# Fitting a minibinder to a protein tyrosine phosphatase

This site on a protein tyrosine phosphatase mixes aromatic rings with acidic and basic side chains, spread across loops and helices. A binder has to cover the greasy surfaces without stranding polar groups or pushing like charges together.

Target sequence: MKNFAVCFVCLGNICRSPTAEAVMRAQIDAAGLHEVIAVDSAGTGDWHVGEAPDARAQQAARRRGYDLSALRARQIAREDFERFDLLLAMDENNLRYLQQLCPAQQRSKVRLLMEFGTDARVREVADPYFGGAAGFEQVLDQCEDACRGLLAHMRGALAHA

Starting binder, a 63-residue design with three helices: GNHSYSSEQKRLLEILIKEKAKKLKKQLKEEIEEGDDEESEKAKIVLKLLDSEEGIRIVIRMI

Predicted structure:
Amino acid sequence: MKNFAVCFVCLGNICRSPTAEAVMRAQIDAAGLHEVIAVDSAGTGDWHVGEAPDARAQQAARRRGYDLSALRARQIAREDFERFDLLLAMDENNLRYLQQLCPAQQRSKVRLLMEFGTDARVREVADPYFGGAAGFEQVLDQCEDACRGLLAHMRGALAHA
Amino acid sequence: GNHSYSSEQKRLLEILIKEKAKKLKKQLKEEIEEGDDEESEKAKIVLKLLDSEEGIRIVIRMI
Repeated sequence: MKNFAVCFVCLGNICRSPTAEAVMRAQIDAAGLHEVIAVDSAGTGDWHVGEAPDARAQQAARRRGYDLSALRARQIAREDFERFDLLLAMDENNLRYLQQLCPAQQRSKVRLLMEFGTDARVREVADPYFGGAAGFEQVLDQCEDACRGLLAHMRGALAHA
Repeated sequence: GNHSYSSEQKRLLEILIKEKAKKLKKQLKEEIEEGDDEESEKAKIVLKLLDSEEGIRIVIRMI
């Protein structure tokens, strides 16, 4: 029985958002909440639909024990604003896209992932493509940090429901 | 309906792709100034691709 659902969103759904999904799922499982919290990811673009995550993202995640290999890219749809309680944008462009797609009554569901991180000055999970191997490690560091804060938020929401 | 929703969604994405391409150009120019010779040469190649809509499509599909 799922009482809360969250979806991570980036451009292609092959690097950042599937990494966030896997990290969040692992934290949910470790907290014993997999029957209570659902997690997914999607992209604003459609050109990777059906593709597995980027090999570099998979390699970096695997070194930390996360398996992204079964994930497949999909494009965000209007129905997702009904399905999910939160949609977490990786960057400002992702946020703007979601805000314009989102029905006005549901706009509070759309937020930047890094709002849940420990450093208020950091607003985005940067696109790792031009950061080399370090860029993919940075994505993982940011997702691990922000997902901890997001889990605490969701636990609070579930406790007061 | 569906046609209107899909067309509006595509138009917004096109706008955001062009904005991402502009940000990427700025990032690549910084890489050329601060990177080593090998990194600078890779950045120059991608920068040239971003001068056309076809090249933008190629680069965006990589990331």

Each mutant is built from the best design so far, called the baseline, and compared with it. All structures and binding effects here come from computation, not from measurement.

## L24->M and I60->V

Binder L24, in the first helix, rests against target F130. Binder I60, in the third, touches target W47 and hydrogen-bonds to it through the backbone. Against the baseline, predicted binding is a tie.

M24 and V60 keep those contacts, suggesting some tolerance for similar hydrophobic side chains. Neither is kept.

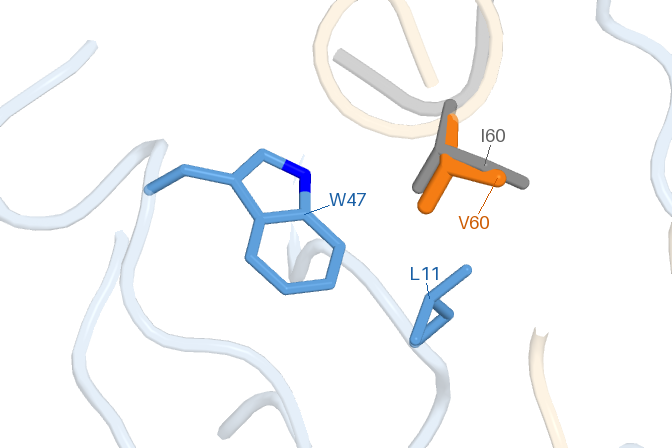
I60->V beside target L11 and W47, with the old side chain gray, the new one orange and target residues blue. Dashes in these pictures mark polar contacts in a single prediction; only those that persist from model to model count as bonds in the text.

## R61->K

Binder R61 lies against target W47, and its backbone hydrogen-bonds to target H48. With R61->K, the binder is expected to hold the target much as before.

Lysine makes the same contacts, which apparently need no arginine head group. The baseline stands.

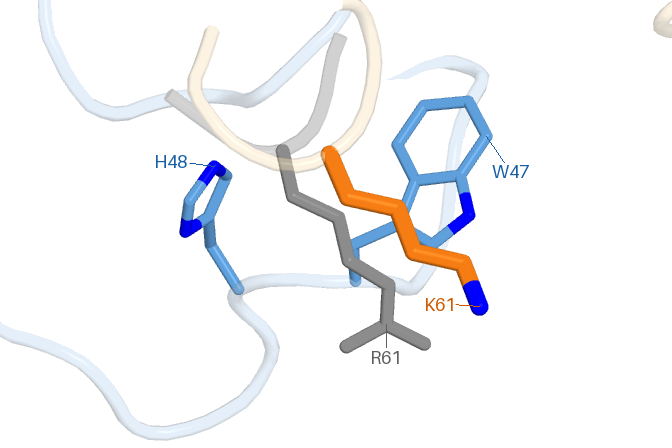
R61->K beside target W47 and H48.

## L24->Y

This replacement puts tyrosine where binder L24 meets target F130. In predicted binding, the mutant is impaired.

No reliable bound arrangement emerges. Since methionine is tolerated here, a rigid ring with a polar tip may fit poorly. Leucine stays.

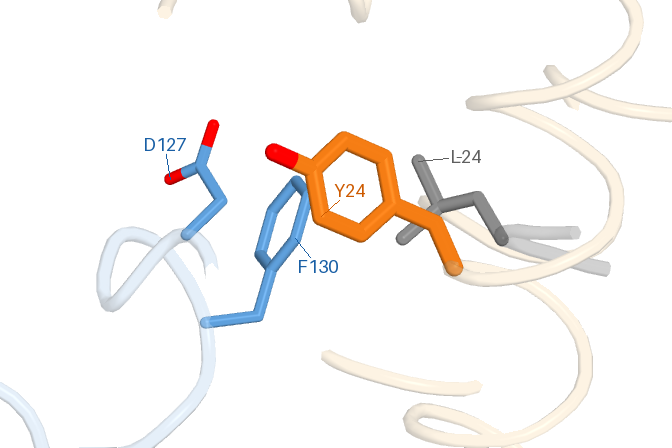
L24->Y near target D127 and F130.

## Q9->R

Binder Q9, early in the first helix, hydrogen-bonds to target Y97 and touches both Y97 and L101. Between Q9->R and the baseline, the predicted advantage goes to the mutant.

Arginine contacts target Q75 and Y97, hydrogen-bonding to Q75 and the backbone of I76. Its reach and multiple donors probably suit this polar patch. Elsewhere, binder M62 gains contacts with target H48 and F130. R9 joins the baseline.

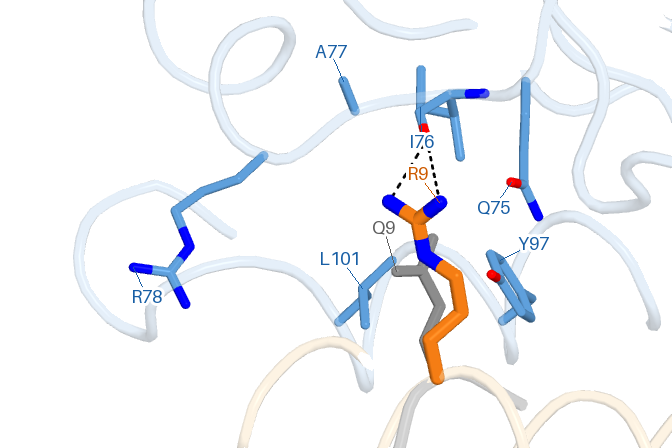
Q9->R among target Q75, I76, Y97 and L101.

## K20->N

Binder K20 touches target L11 and forms a salt bridge with D127, but also sits near the target's positive R16. With K20->N, the binder is predicted to bind more avidly.

Asparagine keeps only the L11 contact, so relief from repulsion may outweigh the lost salt bridge. Packing shifts too: binder L16 gains target L11, T44 and W47, while binder L13 leaves W47. N20 is carried forward.

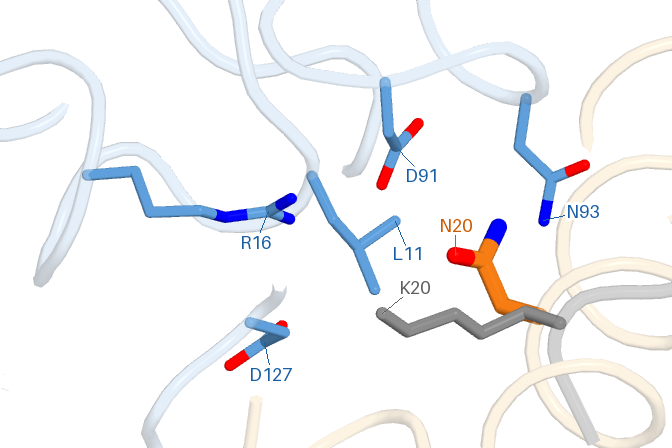
K20->N near target L11, R16 and D127.

## R9->I

Isoleucine replaces binder R9, the hydrogen-bond partner of target Q75 and I76. Computed binding is severely impaired.

The mutant has no dependable placement. A short, nonpolar side chain cannot supply those bonds, which likely explains the drop. R9 remains.

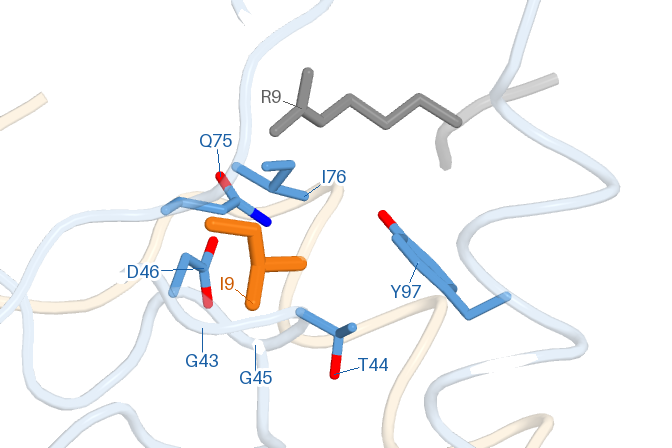
R9->I overlaid on the baseline pose, near target Q75, I76 and Y97.

## L24->G and I60->R

These replacements alter binder L24, against target F130, and binder I60, against target W47. The baseline has a large predicted advantage and is retained.

How the mutant would dock is unclear. Glycine removes packing surface and can loosen a helix, while arginine puts charge into a hydrophobic contact. Either could be responsible.

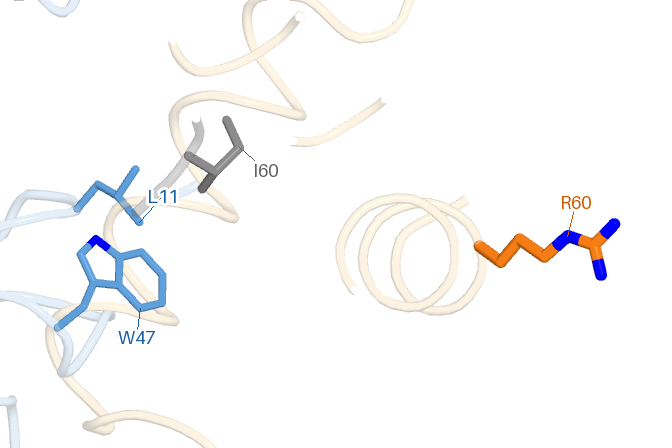
I60->R overlaid on the baseline pose, beside target L11 and W47.

## E19->K and M62->V

Binder E19 has a salt bridge to target R96 and a backbone hydrogen bond to N93. Binder M62 touches target Y129 and F130, its backbone bonding to H48. With both replacements, the binder is expected to bind far less avidly.

No convincing complex forms in the model. Lysine could repel R96, and valine could fall short of the rings, but their effects cannot be separated. Both are dropped.

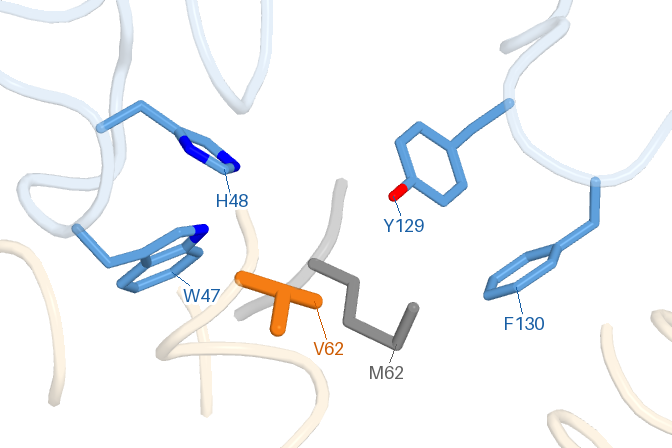
M62->V overlaid on the baseline pose, near target H48, Y129 and F130.

## L12->A and M62->I

Binder L12 lies against target Y97 and Q100, while binder M62 spans target Y129 and F130. In modelled binding, this mutant is impaired.

A12 only grazes Y97, and I62 keeps Y129 and the backbone bond to target H48 but loses F130. Thinner packing at either position may account for the decline. The baseline is unchanged.

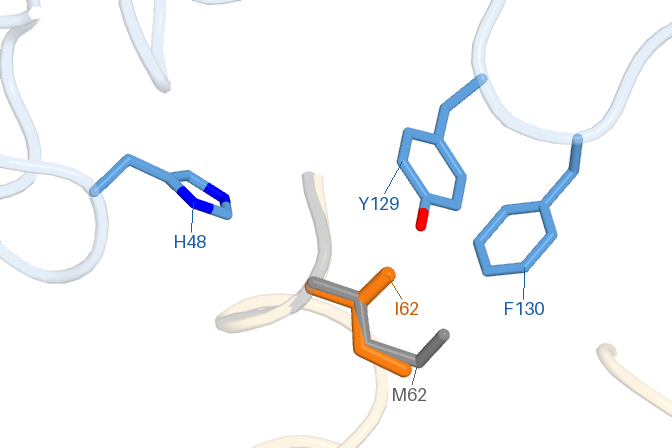
M62->I beside target H48, Y129 and F130.

## G1->A and E19->R

Binder G1 has no stable target contact, whereas binder E19 pairs with target R96. The binding prediction strongly favors the baseline, which stays.

The mutant's position is unresolved. Charge reversal beside R96 is the likelier cause, although G1->A is not tested separately.

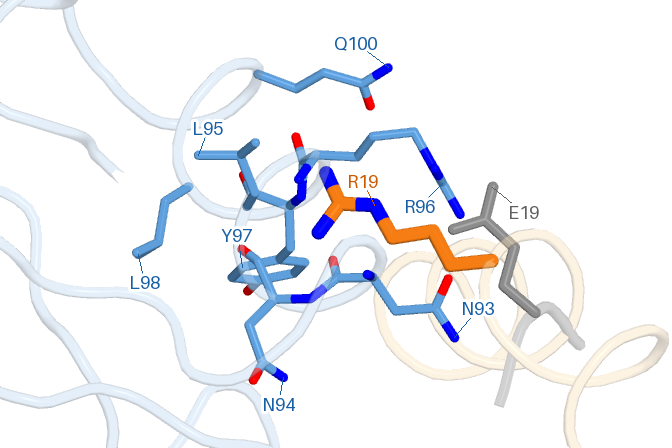
E19->R overlaid on the baseline pose, near target N93, R96 and Y97.

## E19->F

Here binder E19, next to target N93 and R96, alone gives way to an uncharged ring. With E19->F, the binder is predicted to hold the target far more weakly.

There is no trustworthy pose to inspect. Every replacement tried here removes the negative charge, suggesting that it matters near R96. Glutamate stays.

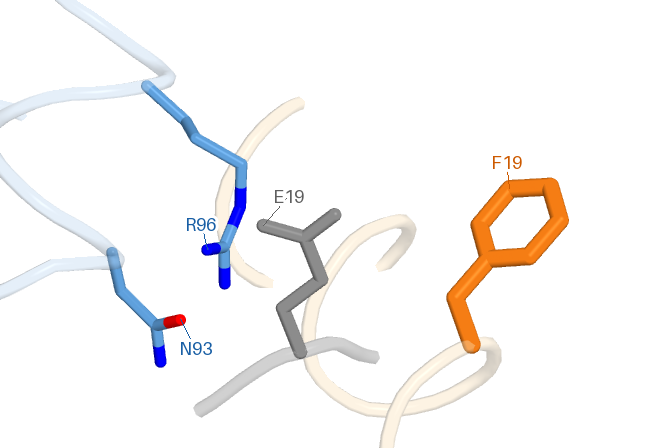
E19->F overlaid on the baseline pose, beside target N93 and R96.

## R9->F and L12->I

Binder R9 hydrogen-bonds to target Q75 and I76, and binder L12 touches target Y97 and Q100. Expected binding for this mutant is greatly impaired.

Its docking is uncertain. As with R9->I, losing arginine's donors is a plausible cause, though the altered branching at position 12 may contribute. Neither replacement is kept.

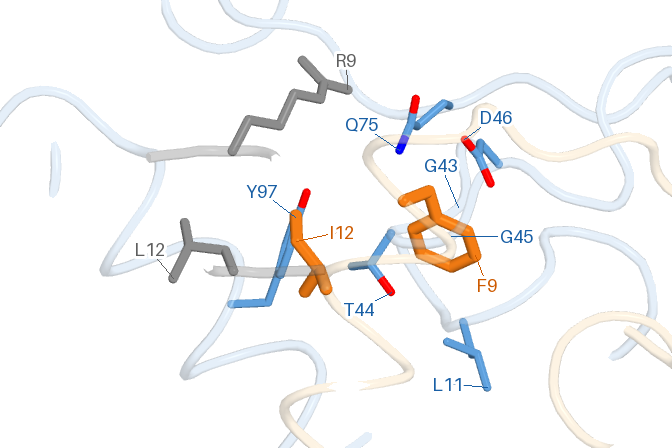
R9->F and L12->I overlaid on the baseline pose, near target T44, Q75 and Y97.

## L16->F

Binder L16, midway along the first helix, now contacts target L11, T44, W47 and Y97. Set against the baseline, L16->F comes out ahead in predicted binding.

Phenylalanine lies along a target helix, touching N93, R96, Y97 and Q100, where its broad ring probably covers the surface better. Binder Y5, R9 and L13 gain contacts with target A77, Y97 and G45, respectively, while binder I60 loses its backbone bond to W47. F16 enters the baseline.

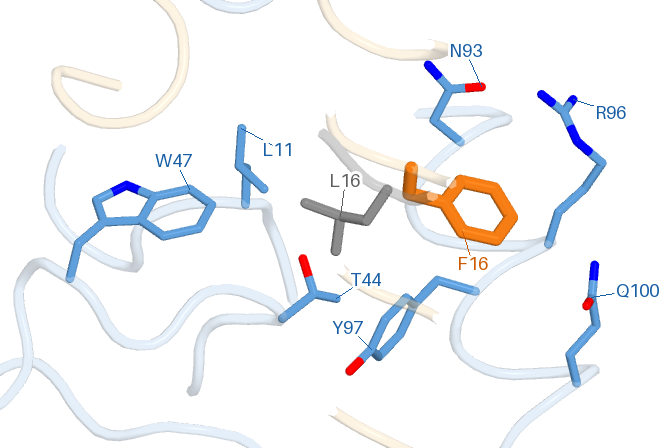
L16->F among target W47, N93, R96, Y97 and Q100.

## E31->Q and R61->K

Binder E31 just brushes target F130 and G131. Binder R61 rests on target W47, now with a backbone hydrogen bond to it. With this pair, the binder is expected to bind more tightly.

Q31 and K61 make the same contacts as their predecessors, so the gain is unexplained. R61->K alone ties in an earlier background, which hints at a role for removing the charge at 31 without establishing it. Both are carried forward.

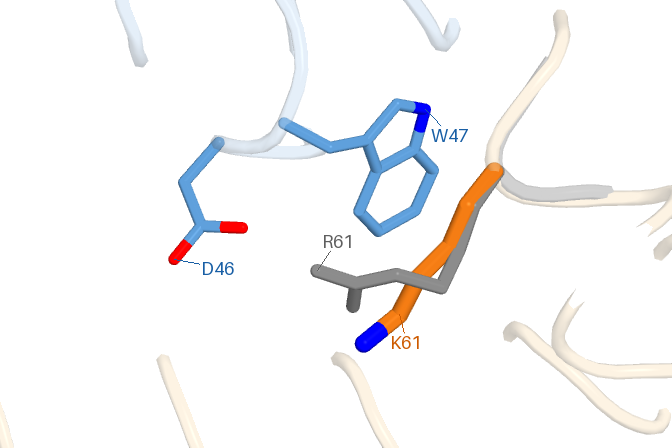
R61->K beside target D46 and W47.

## I60->L and I63->R

Binder I60 touches target W47. The binder's terminal I63 nestles among target L11, D127, Y129 and F130, bonding backbone to backbone with G12. In predicted binding, the mutant is heavily impaired.

L60 keeps W47 and adds a backbone bond to it. R63 gains a salt bridge to D127, but loses the G12 bond and approaches target R16. Binder F16, I17 and K23 also shed contacts. Repulsion like that proposed for binder K20 is plausible, though I60->L may share the blame. Both are discarded.

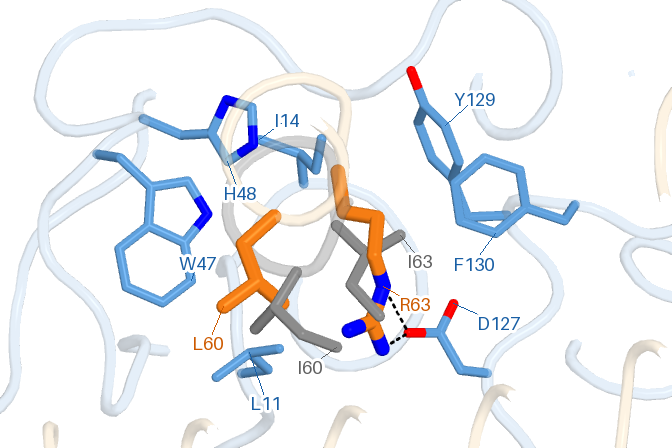
I63->R and I60->L among target L11, W47, D127, Y129 and F130.

## K23->T

Binder K23 runs past target D91 and N93 to form a salt bridge with E124. Compared with K23->T, the baseline leads by a wide margin in computed binding.

No binding mode is well defined. Threonine lacks lysine's reach and charge, which probably matters when the rest of the binder is unchanged. K23 stays.

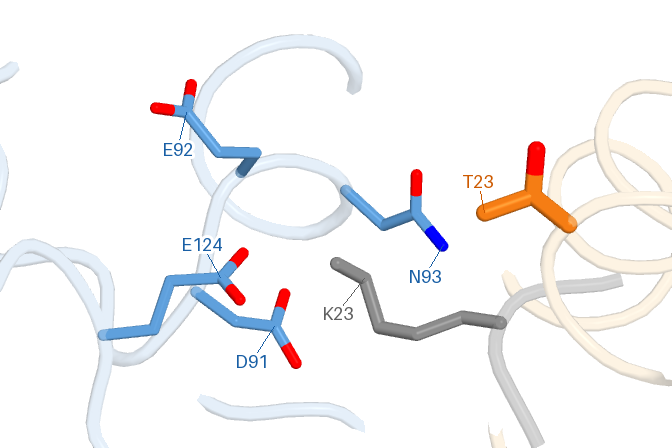
K23->T overlaid on the baseline pose, near target D91, N93 and E124.

## Y5->P and K23->T

Binder Y5 contacts target A77, R78 and L101 and hydrogen-bonds to the R78 backbone, while binder K23 pairs with target E124. With both replaced, the binder is predicted to bind far less avidly.

The model cannot place it reliably. Proline may disturb the helix, but K23->T alone already causes a large drop, so proline's own cost is unknown. The baseline holds.

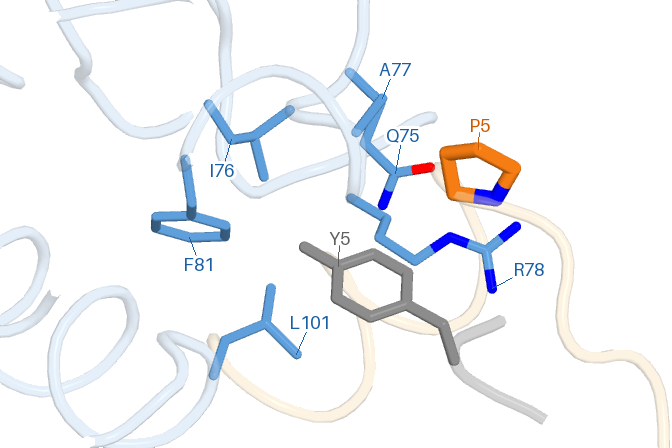
Y5->P overlaid on the baseline pose, near target A77, R78 and L101.

## V59->N

Binder V59, in the third helix, presses against target F130. Modelled binding for V59->N is sharply impaired.

The bound geometry is uncertain, but a polar amide is probably a poor substitute for valine against a greasy ring. Valine is retained.

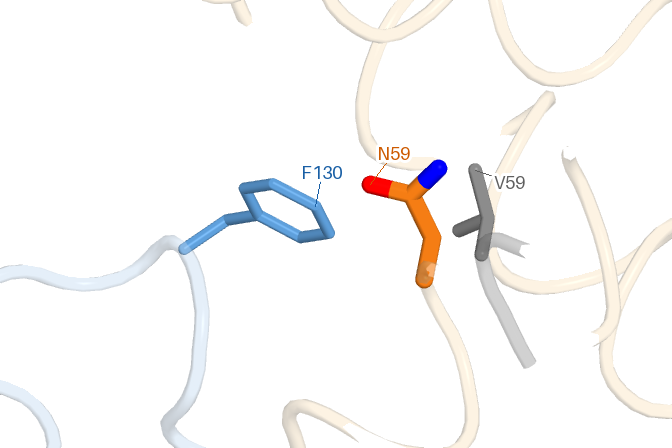
V59->N beside target F130.

## K23->T and I63->Q

Binder K23 bridges to target E124, and binder I63 sits among target L11, G12, D127, Y129 and F130. Mutant and baseline are roughly tied in predicted binding.

T23 hydrogen-bonds to target N93. Q63 gives up L11 and G12, but keeps the other neighbors and hydrogen-bonds to D127. Since K23->T alone fares so poorly, glutamine appears to compensate, perhaps by engaging D127 without bringing positive charge near target R16. Neither replacement is adopted.

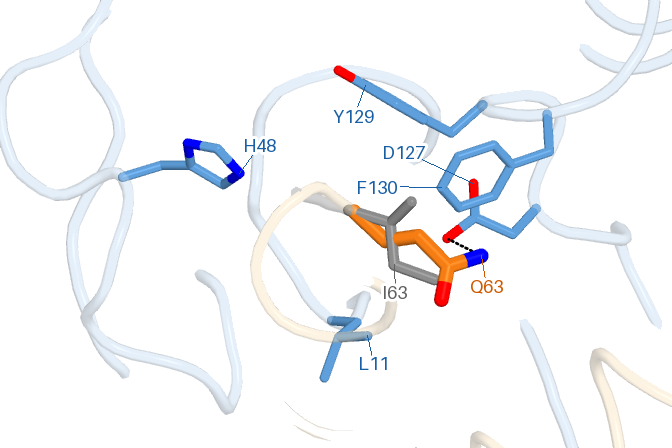
I63->Q among target L11, D127, Y129 and F130.

## The resulting design

The best design carries Q9->R, L16->F, K20->N, E31->Q and R61->K. It is predicted to bind far better than the starting binder, with a confidently modelled interface.

Final sequence: GNHSYSSERKRLLEIFIKENAKKLKKQLKEQIEEGDDEESEKAKIVLKLLDSEEGIRIVIKMI

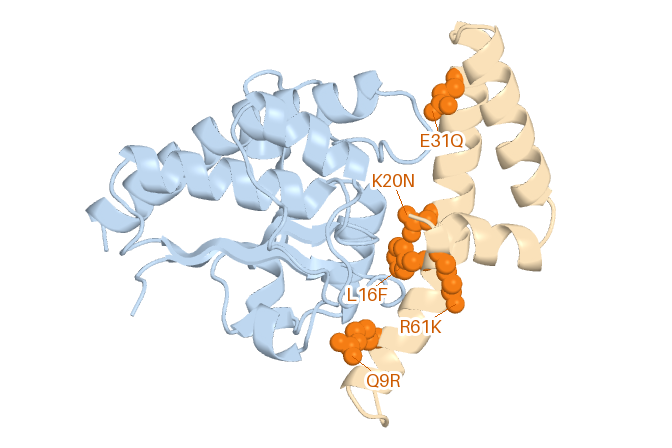
The final complex, with the target pale blue, the binder pale orange and side chains that differ from the start as orange spheres.

## What this target wants from a binder

The predictions favor hydrophobic cover for the target's rings. Binder L12, L13 and the aromatic F16 surround target Y97, while binder L13, I17, I60 and K61 meet target W47. Binder L24, V46, V59, M62 and I63 gather around target F130, where aliphatic side chains generally seem to suit. Binder Y5 extends the interface to target R78 and L101.

Polar positions appear to need careful matching. The favored binder has arginine at 9 to reach target Q75 and I76, glutamate at 19 and neutral asparagine at 20. The E19 preference comes from earlier baselines, as its salt bridge to target R96 is absent from the final model. Lysine at 23 pairs with target E124, though threonine is tolerated alongside glutamine at 63.

The predictions argue against hydrophobic replacements at binder positions 9 and 19, tyrosine at 24 and asparagine at 59. Paired replacements also caution against positive charge at 19 and thinner packing at 12 and 62. Finally, a positive side chain at 20 or 63 looks like a poor trade, because in these models a salt bridge to target D127 also brings it close to target R16.